The target is an EAL domain-containing protein from an Acidimicrobiales bacterium: MKIDKSFVSEMHRRSEEFTIVRSMIDLGHNLGLKVVAEGVEHADDLQLLRRLGCDLAQGYHLARPLPVDELLGWLAAHEPSTILPRASM

The starting binder is an antibody Fv, numbered sequentially along each chain: VH: EVQLQESGPSLVKPSQTLSLTCSVTGDSITSNDWSWIRKFPGNKLEYMGYILKSGSTSYHPSLKSRISITRDTSKNQHYLQLSSVTTEDTATYYCANRGLSYWGEGTLVTVSA VL: DIVLTQSPATLSVTPGDSVSLSCRASQSVDVALHWYQQKSHESPRLLIKYAEILASGIPSRFSGSGSGTDFTLSINSVETEDFGMYFCQQDLSSPPTFGGGTKLEIK

In silico complex, binder last:
Amino acid sequence: MKIDKSFVSEMHRRSEEFTIVRSMIDLGHNLGLKVVAEGVEHADDLQLLRRLGCDLAQGYHLARPLPVDELLGWLAAHEPSTILPRASM
Amino acid sequence: EVQLQESGPSLVKPSQTLSLTCSVTGDSITSNDWSWIRKFPGNKLEYMGYILKSGSTSYHPSLKSRISITRDTSKNQHYLQLSSVTTEDTATYYCANRGLSYWGEGTLVTVSA
Amino acid sequence: DIVLTQSPATLSVTPGDSVSLSCRASQSVDVALHWYQQKSHESPRLLIKYAEILASGIPSRFSGSGSGTDFTLSINSVETEDFGMYFCQQDLSSPPTFGGGTKLEIK
């Protein structure tokens, strides 16, 4: 199950998108599916996805989805100097 | 760096319309959602409402009949209008983004006869 | 409207103490609870989003926890710059609402 980048990019500043992302993760898990969040470009979004129990995330110019914890580890190891701080909007 | 600055009159008479401007620099107002918050004497905060980048608005139910949030994209400004004010509307008014990570400096508006 | 009740109303401490501030919601807000600091003569500053995620530029002595209706902001080893007002805020249910605040003051 995939969550489109349009929801992921807005979820931490718009309650409608947050509710949709939460619901999609819960639905995917109730159906026994893995959930992939697309278009993850900010560490804060990735941290929220981990808290919500999202399984995989894709972004940061990486070609393949990775487990959320693995992508967080990758960011910690690579100094996020190429990842701009998110302006919360 | 995104910066917000409120401007407008500091004194408004009862029954008049309070009108405030938020000037935004460092980003385009059409790229984000923008909000107004006020802080009453006694440290009570109220989320008044917001305007989405689509132009749609959402308002606190208690203000719905008196509030208008609008924008002028050519000036990179958004606006608060609150009609029929009373002394209970005396507060410090802030503009912010919807996620409340950027705040203006705030402007005190006193409603007094 | 979701009512957020903060306690205590005032907390008097000495720099170096560790403290916890409580926020309780009248109904579940899931993890959509955020914390702000407001010092005298300043605008509010976002500290914690989504109960536990530290906002950019916020010192690691700040932390948050909770979900549903019970939330805690913790400050490990209070510094002199930490004195001021602390507010919780929810934005899961419309309208967004704030708590009444906790004043952190020097003993």

All structures and outcomes described here are computational predictions, and none has been measured.

## Round 1: light Asp91Ser

With light Asp91Ser in place, the starting design is predicted to be outperformed as a binder. In CDR-L3, Asp91 makes a backbone hydrogen bond to target Ser15, whereas the serine only grazes that residue. Elsewhere, heavy Asp33 gains packing against target Arg14. Shedding a charge that had no salt bridge to the target may help, though the contacts do not clearly explain the gain. The variant becomes the incumbent, the design on which later changes are made.

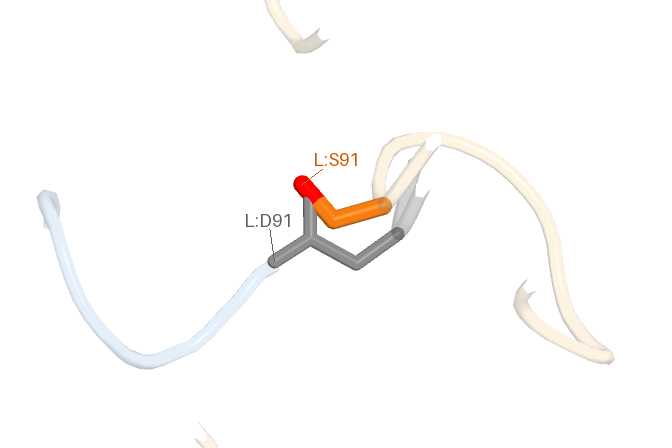
Light Asp91Ser, with the old side chain gray and the new one orange; target residues, blue in close-ups, are too distant to be drawn here. The close-ups each come from a single predicted structure, whose polar contacts are dashed; a bond that most other predictions lack is treated as absent in the text.

## Round 2: heavy Lys53Arg

The modeled complex suggests that heavy Lys53Arg leaves binding about where the incumbent has it. Either side chain at this CDR-H2 position forms a salt bridge with target Glu10 while lying near the like charges of target Arg13 and Arg14. Arginine thus preserves both the attraction and the likely repulsion. Heavy Asp33 loses its packing against target Arg14 at no evident cost, and Lys53 stays.

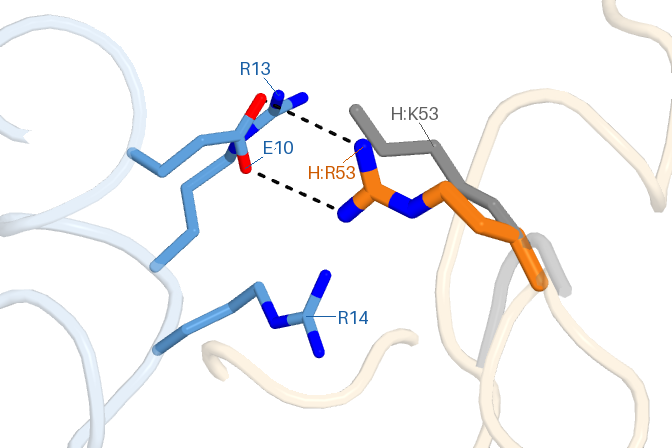
Heavy Lys53Arg, with target Glu10, Arg13 and Arg14.

## Round 3: light Val31Ser

Binding is evaluated for light Val31Ser, which is predicted to hurt it badly. The CDR-L1 valine rests against target Phe18 and Arg51, but with serine the binder cannot be placed reliably on the target. A plausible inference is that a hydroxyl, which is costly to strip of water, suits neither the aromatic ring nor the hydrocarbon stem of the arginine. Val31 is retained.

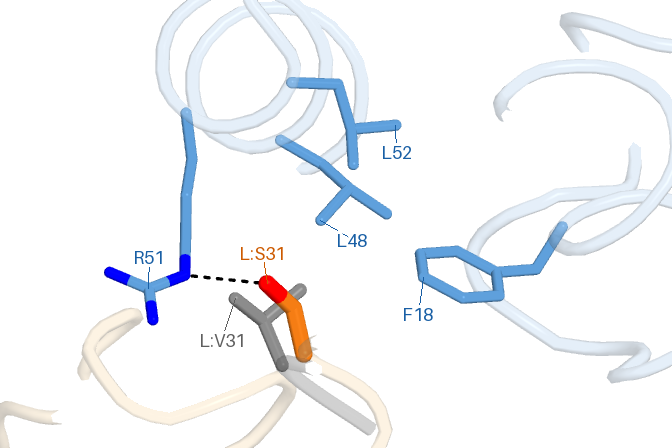
Light Val31Ser, with target Phe18, Leu48, Arg51 and Leu52.

## Round 4: light Lys49Glu

If light Lys49Glu goes ahead, the incumbent is expected to be much the better binder. Although it is a framework residue, Lys49 lies against target Asp44 and forms a salt bridge with it. The glutamate variant yields no dependable complex. Reversing the charge would put two carboxylates side by side, probably turning attraction into repulsion, and the change is dropped.

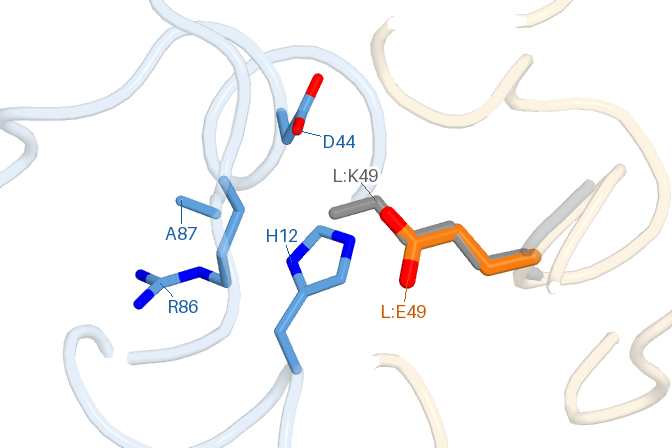
Light Lys49Glu, with target His12, Asp44, Arg86 and Ala87.

## Round 5: heavy Ser31Glu, heavy Arg98Tyr and light Tyr50Glu

Modeling suggests that heavy Ser31Glu, heavy Arg98Tyr and light Tyr50Glu together loosen binding greatly. Heavy Ser31, in CDR-H1, has no consistent partner on the target. Heavy Arg98, in CDR-H3, hydrogen bonds to target Ser15 and pairs with target Glu16, despite the nearby positive charge of target Arg14. Light Tyr50, in CDR-L2, hydrogen bonds to the backbone of target Met11 and nestles among target His12, Phe18 and Leu48.

The variant has no trustworthy binding arrangement. Giving up a salt bridge and putting a charge where an aromatic ring was packed are both plausible causes, but the blame cannot be assigned to any one change. None is kept.

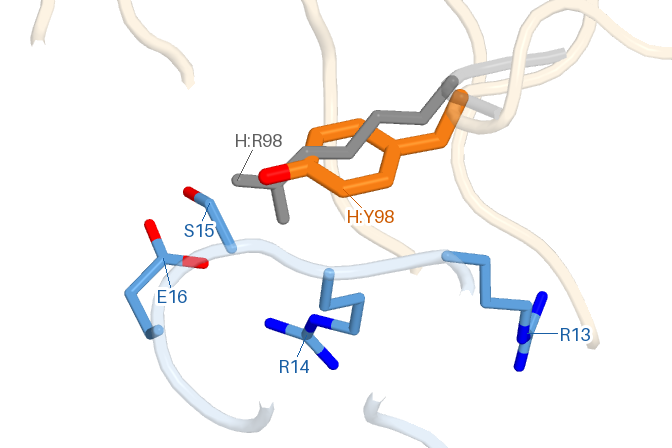
Heavy Arg98Tyr, with the variant laid onto the earlier design's pose beside target Arg13, Arg14, Ser15 and Glu16.

## Round 6: heavy Asp33Trp

Evaluated next, heavy Asp33Trp severely harms predicted binding. This CDR-H1 aspartate forms a salt bridge with target Arg14 and packs against it, while the tryptophan variant finds no convincing fit. An indole ring can stack on arginine, but here the lost negative charge, the added bulk or both appear to outweigh that possibility. Asp33 remains.

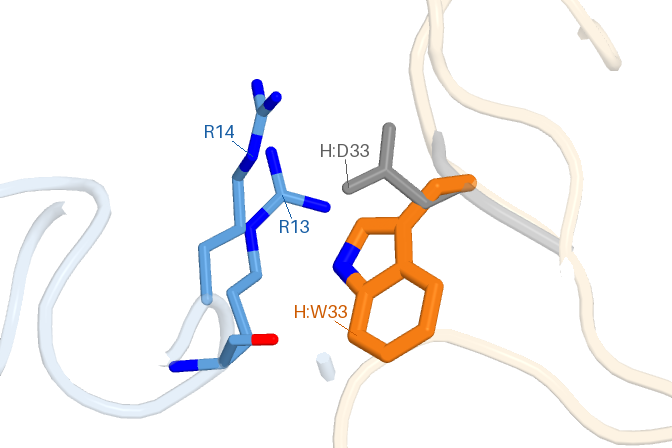
Heavy Asp33Trp, with the variant laid onto the earlier design's pose beside target Arg13 and Arg14.

## Round 7: light Ser56Asp

If light Ser56Asp is made, the incumbent is expected to be roughly matched. The CDR-L2 serine just brushes target Pro85 and Ala87, and the aspartate holds no lasting contact. Little is lost and the new charge finds no partner, which probably explains the indifference. The change is not adopted.

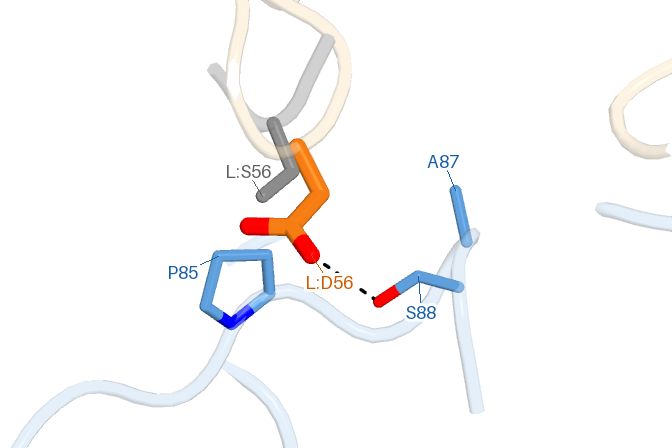
Light Ser56Asp, with target Pro85, Ala87 and Ser88.

## Round 8: heavy Gly99Ala

The modeled complex suggests that heavy Gly99Ala tightens binding relative to the incumbent. In CDR-H3, the glycine makes glancing contact with target Arg13, and alanine extends this light touch to target His12. The methyl group may fill a small gap. Because alanine permits fewer backbone conformations than glycine, it may also steady the loop that carries heavy Arg98, although contacts this faint cannot settle the reason. Ala99 joins light Ser91 in the incumbent.

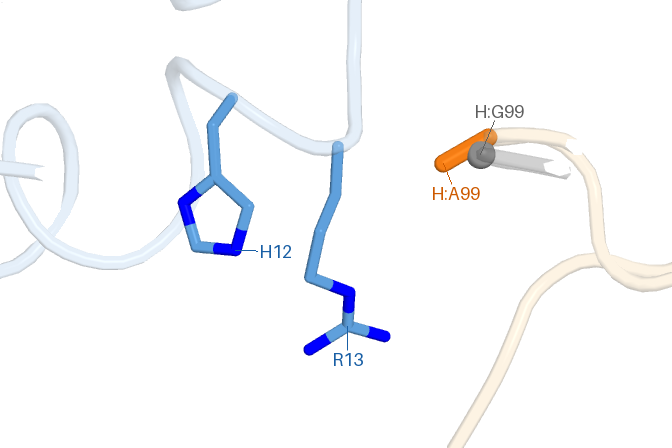
Heavy Gly99Ala, with target His12 and Arg13.

## Round 9: heavy Lys53Arg

Heavy Lys53Arg is evaluated again, now alongside heavy Ala99, and is predicted neither to help nor to hurt. As before, arginine reproduces the lysine's salt bridge to target Glu10 and its closeness to target Arg13 and Arg14. The site seems to accept either shape of positive group, and the incumbent keeps lysine.

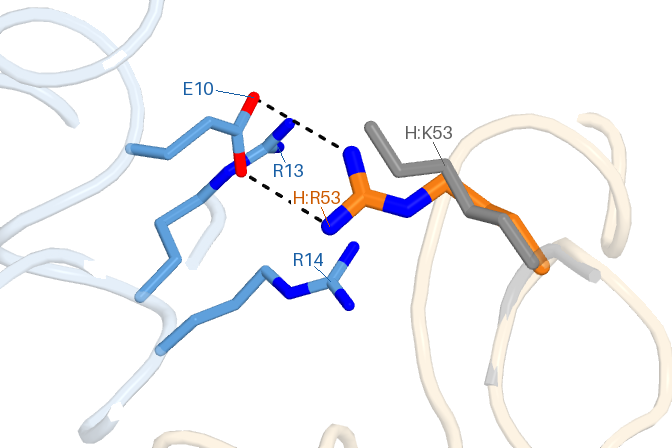
Heavy Lys53Arg, beside target Glu10, Arg13 and Arg14.

## Round 10: light Ser94Lys

With light Ser94Lys, the variant is expected to bind about as well as the incumbent. The CDR-L3 serine has no regular contact with the target, whereas lysine reaches target Glu16 and forms a salt bridge. A new ion pair need not be a net gain: desolvating the charges and restraining a flexible side chain may cancel the attraction, and Glu16 already pairs with heavy Arg98. The incumbent is unchanged.

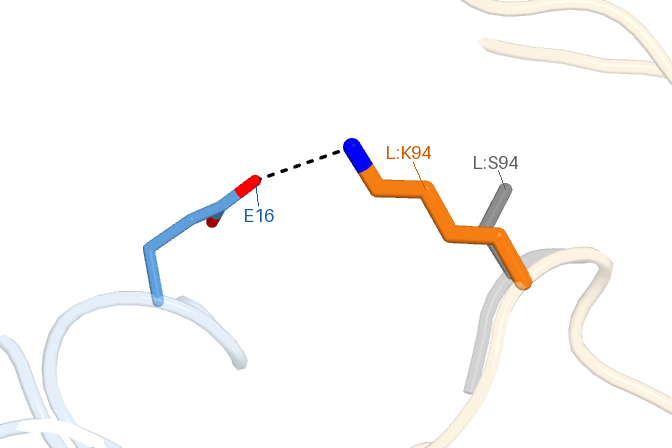
Light Ser94Lys, with target Glu16.

## Round 11: light Ala32Asn

The model indicates that light Ala32Asn weakens binding sharply. The CDR-L1 alanine scarcely meets target Phe18, while asparagine presses against it, so closer contact here accompanies a poorer result. The larger, polar amide may crowd the ring or become buried without hydrogen bond partners. Light Ala32 stays.

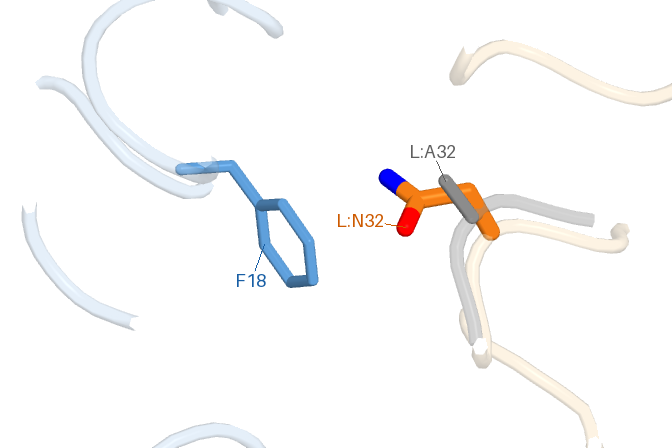
Light Ala32Asn, with target Phe18.

## Round 12: heavy Arg98Lys

Binding is computed for heavy Arg98Lys, which hurts it greatly. Arginine packs against target Arg14, hydrogen bonds to target Ser15 and forms a salt bridge with target Glu16. Lysine merely skims target Arg13, Arg14 and Ser15. Heavy Lys53 is no longer near the like charge of target Arg14, but any relief is insufficient.

Positive charge alone therefore seems inadequate here. The reach of arginine and its broad guanidinium group probably let it engage several neighbors at once, and it is retained.

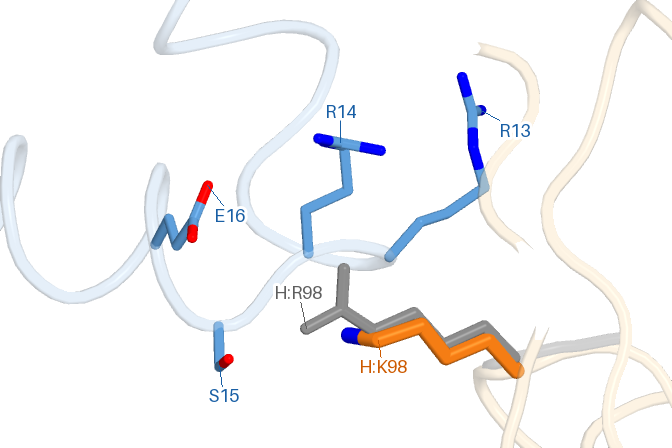
Heavy Arg98Lys, with target Arg13, Arg14, Ser15 and Glu16.

## Round 13: light Val31Ala

If light Val31Ala goes ahead, the prediction is a near tie with the incumbent. Alanine keeps the valine's packing against target Arg51 but gives up target Phe18. Compare round 3, where serine, just a hydroxyl larger than alanine, fares far worse. Together the two results suggest that nonpolar character matters more than size at this position. The incumbent keeps valine.

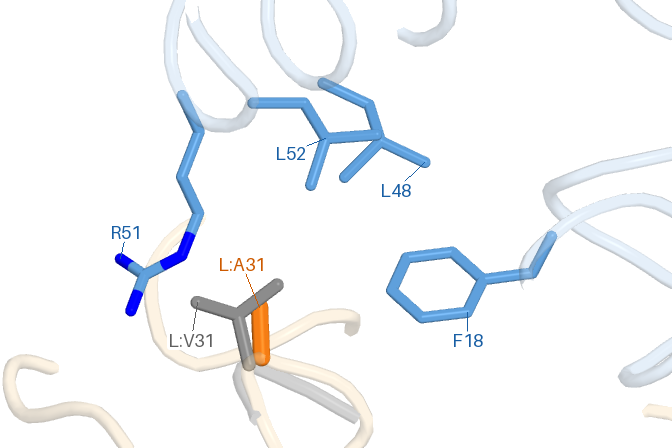
Light Val31Ala, with target Phe18, Leu48, Arg51 and Leu52.

## Round 14: heavy Asn32Asp, light Ala51Leu and light Ser94Lys

The modeled complex suggests that heavy Asn32Asp, light Ala51Leu and light Ser94Lys jointly tighten binding. In CDR-H1, the aspartate turns a hydrogen bond with target Arg13 into a salt bridge. In CDR-L2, leucine packs against target Arg51, which alanine hardly reaches. Light Lys94 again pairs with target Glu16, where serine has no contact.

Other contacts shift too. Light Asp30 gains packing against target Phe18, as does light Ile53 against target Asp44, while target Arg51 loses its packing with light Glu52 and its hydrogen bond to the backbone of light Gly66. Since Ser94Lys alone is neutral, the gain probably involves at least one of the other two changes, but their shares cannot be separated. All three enter the incumbent.

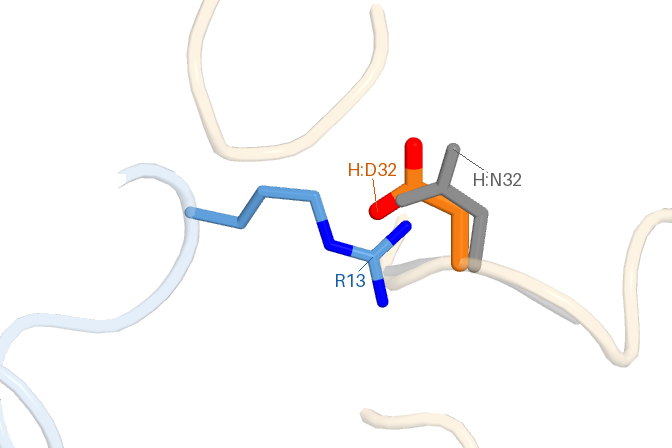
Heavy Asn32Asp, with target Arg13.

## Round 15: light Ala55Ser

On evaluation, light Ala55Ser neither helps nor hurts predicted binding appreciably. Neither side chain at this CDR-L2 position keeps up a contact with the target, so the added hydroxyl presumably has nothing to bond with or disturb at the interface. Alanine stays.

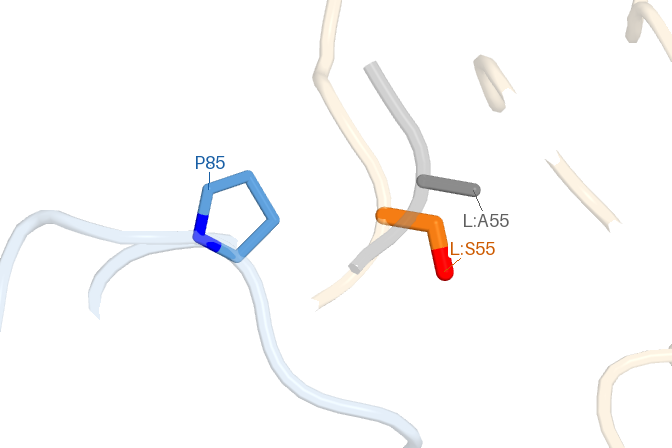
Light Ala55Ser, with target Pro85.

## Round 16: heavy Ser101Glu

With heavy Ser101Glu, the incumbent is expected to be more or less equaled. The CDR-H3 serine makes no persistent target contact, and glutamate only just reaches target Arg13. The charges are complementary, but no salt bridge forms, which may be why nothing is gained. The change is set aside.

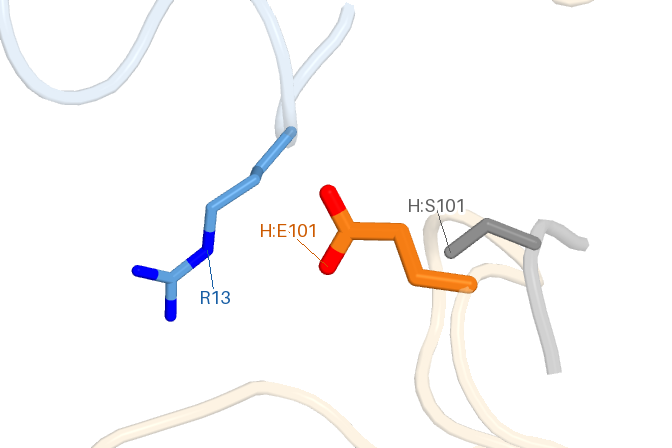
Heavy Ser101Glu, with target Arg13.

## Round 17: light Glu52Asp

Modeling suggests that light Glu52Asp loosens binding compared with the incumbent. Both acids form a salt bridge from CDR-L2 to target Arg51, so the contacts do not explain the loss. Aspartate is shorter by a methylene group and may make the pair with less favorable geometry. Glu52 is kept.

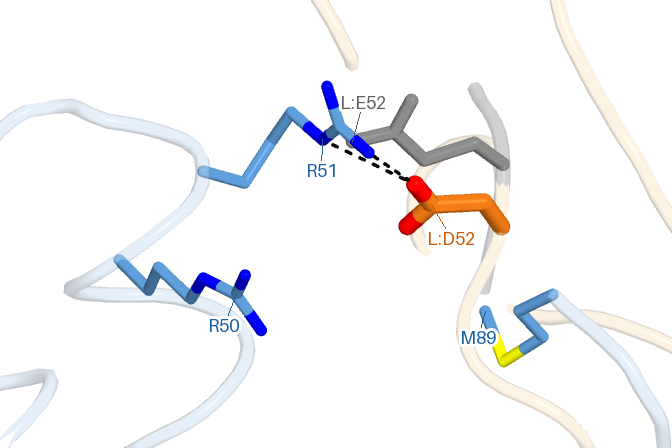
Light Glu52Asp, with target Arg50, Arg51 and Met89.

## What the predictions favor

The best design is the incumbent from round 14, which is predicted to bind far better than the start and has a confidently modeled interface. It carries heavy Asn32Asp and Gly99Ala, together with light Ala51Leu, Asp91Ser and Ser94Lys.

Its sequence is: VH: EVQLQESGPSLVKPSQTLSLTCSVTGDSITSDDWSWIRKFPGNKLEYMGYILKSGSTSYHPSLKSRISITRDTSKNQHYLQLSSVTTEDTATYYCANRALSYWGEGTLVTVSA VL: DIVLTQSPATLSVTPGDSVSLSCRASQSVDVALHWYQQKSHESPRLLIKYLEILASGIPSRFSGSGSGTDFTLSINSVETEDFGMYFCQQSLSKPPTFGGGTKLEIK

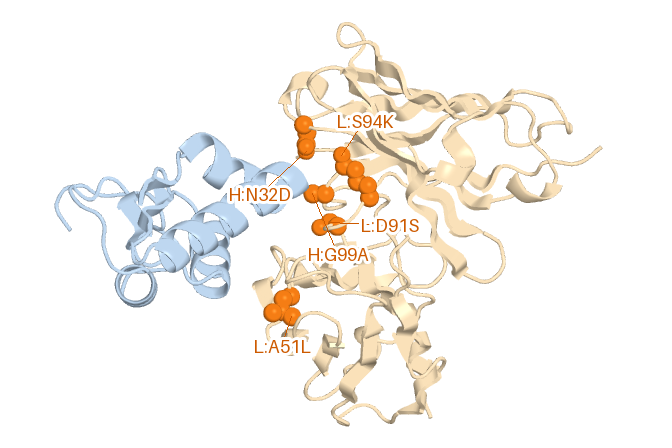
The whole final complex, with the target pale blue, the binder pale orange and the side chains that differ from the start as orange spheres.

On the heavy chain, the predictions favor charges that complement the target from Glu10 to Glu16. Heavy Asp32 and Asp33 meet target Arg13 and Arg14, and either lysine or arginine at heavy 53 meets target Glu10. Heavy 98 calls for arginine to engage target Ser15 and Glu16, with alanine preferred to glycine at heavy 99.

On the light chain, they favor nonpolar packing ringed by salt bridges. Light Tyr50, Leu92, a small Ala32 and valine or alanine at position 31 surround target Phe18, while light Leu51 lies against target Arg51 and light Ile53 against target Leu48. Around them, light Asp30, Lys49 and Glu52 pair with target Arg22, Asp44 and Arg51, respectively. Serine is preferred to aspartate at light 91, and light Lys94 adds a salt bridge that brings no predicted gain alone.

The changes to avoid are polar side chains at light 31 and 32, charge reversal at light 49, and a bulky aromatic in place of heavy Asp33. Even swaps that preserve charge, lysine at heavy 98 and aspartate at light 52, weaken predicted binding, so those positions appear to need a particular length and shape as well.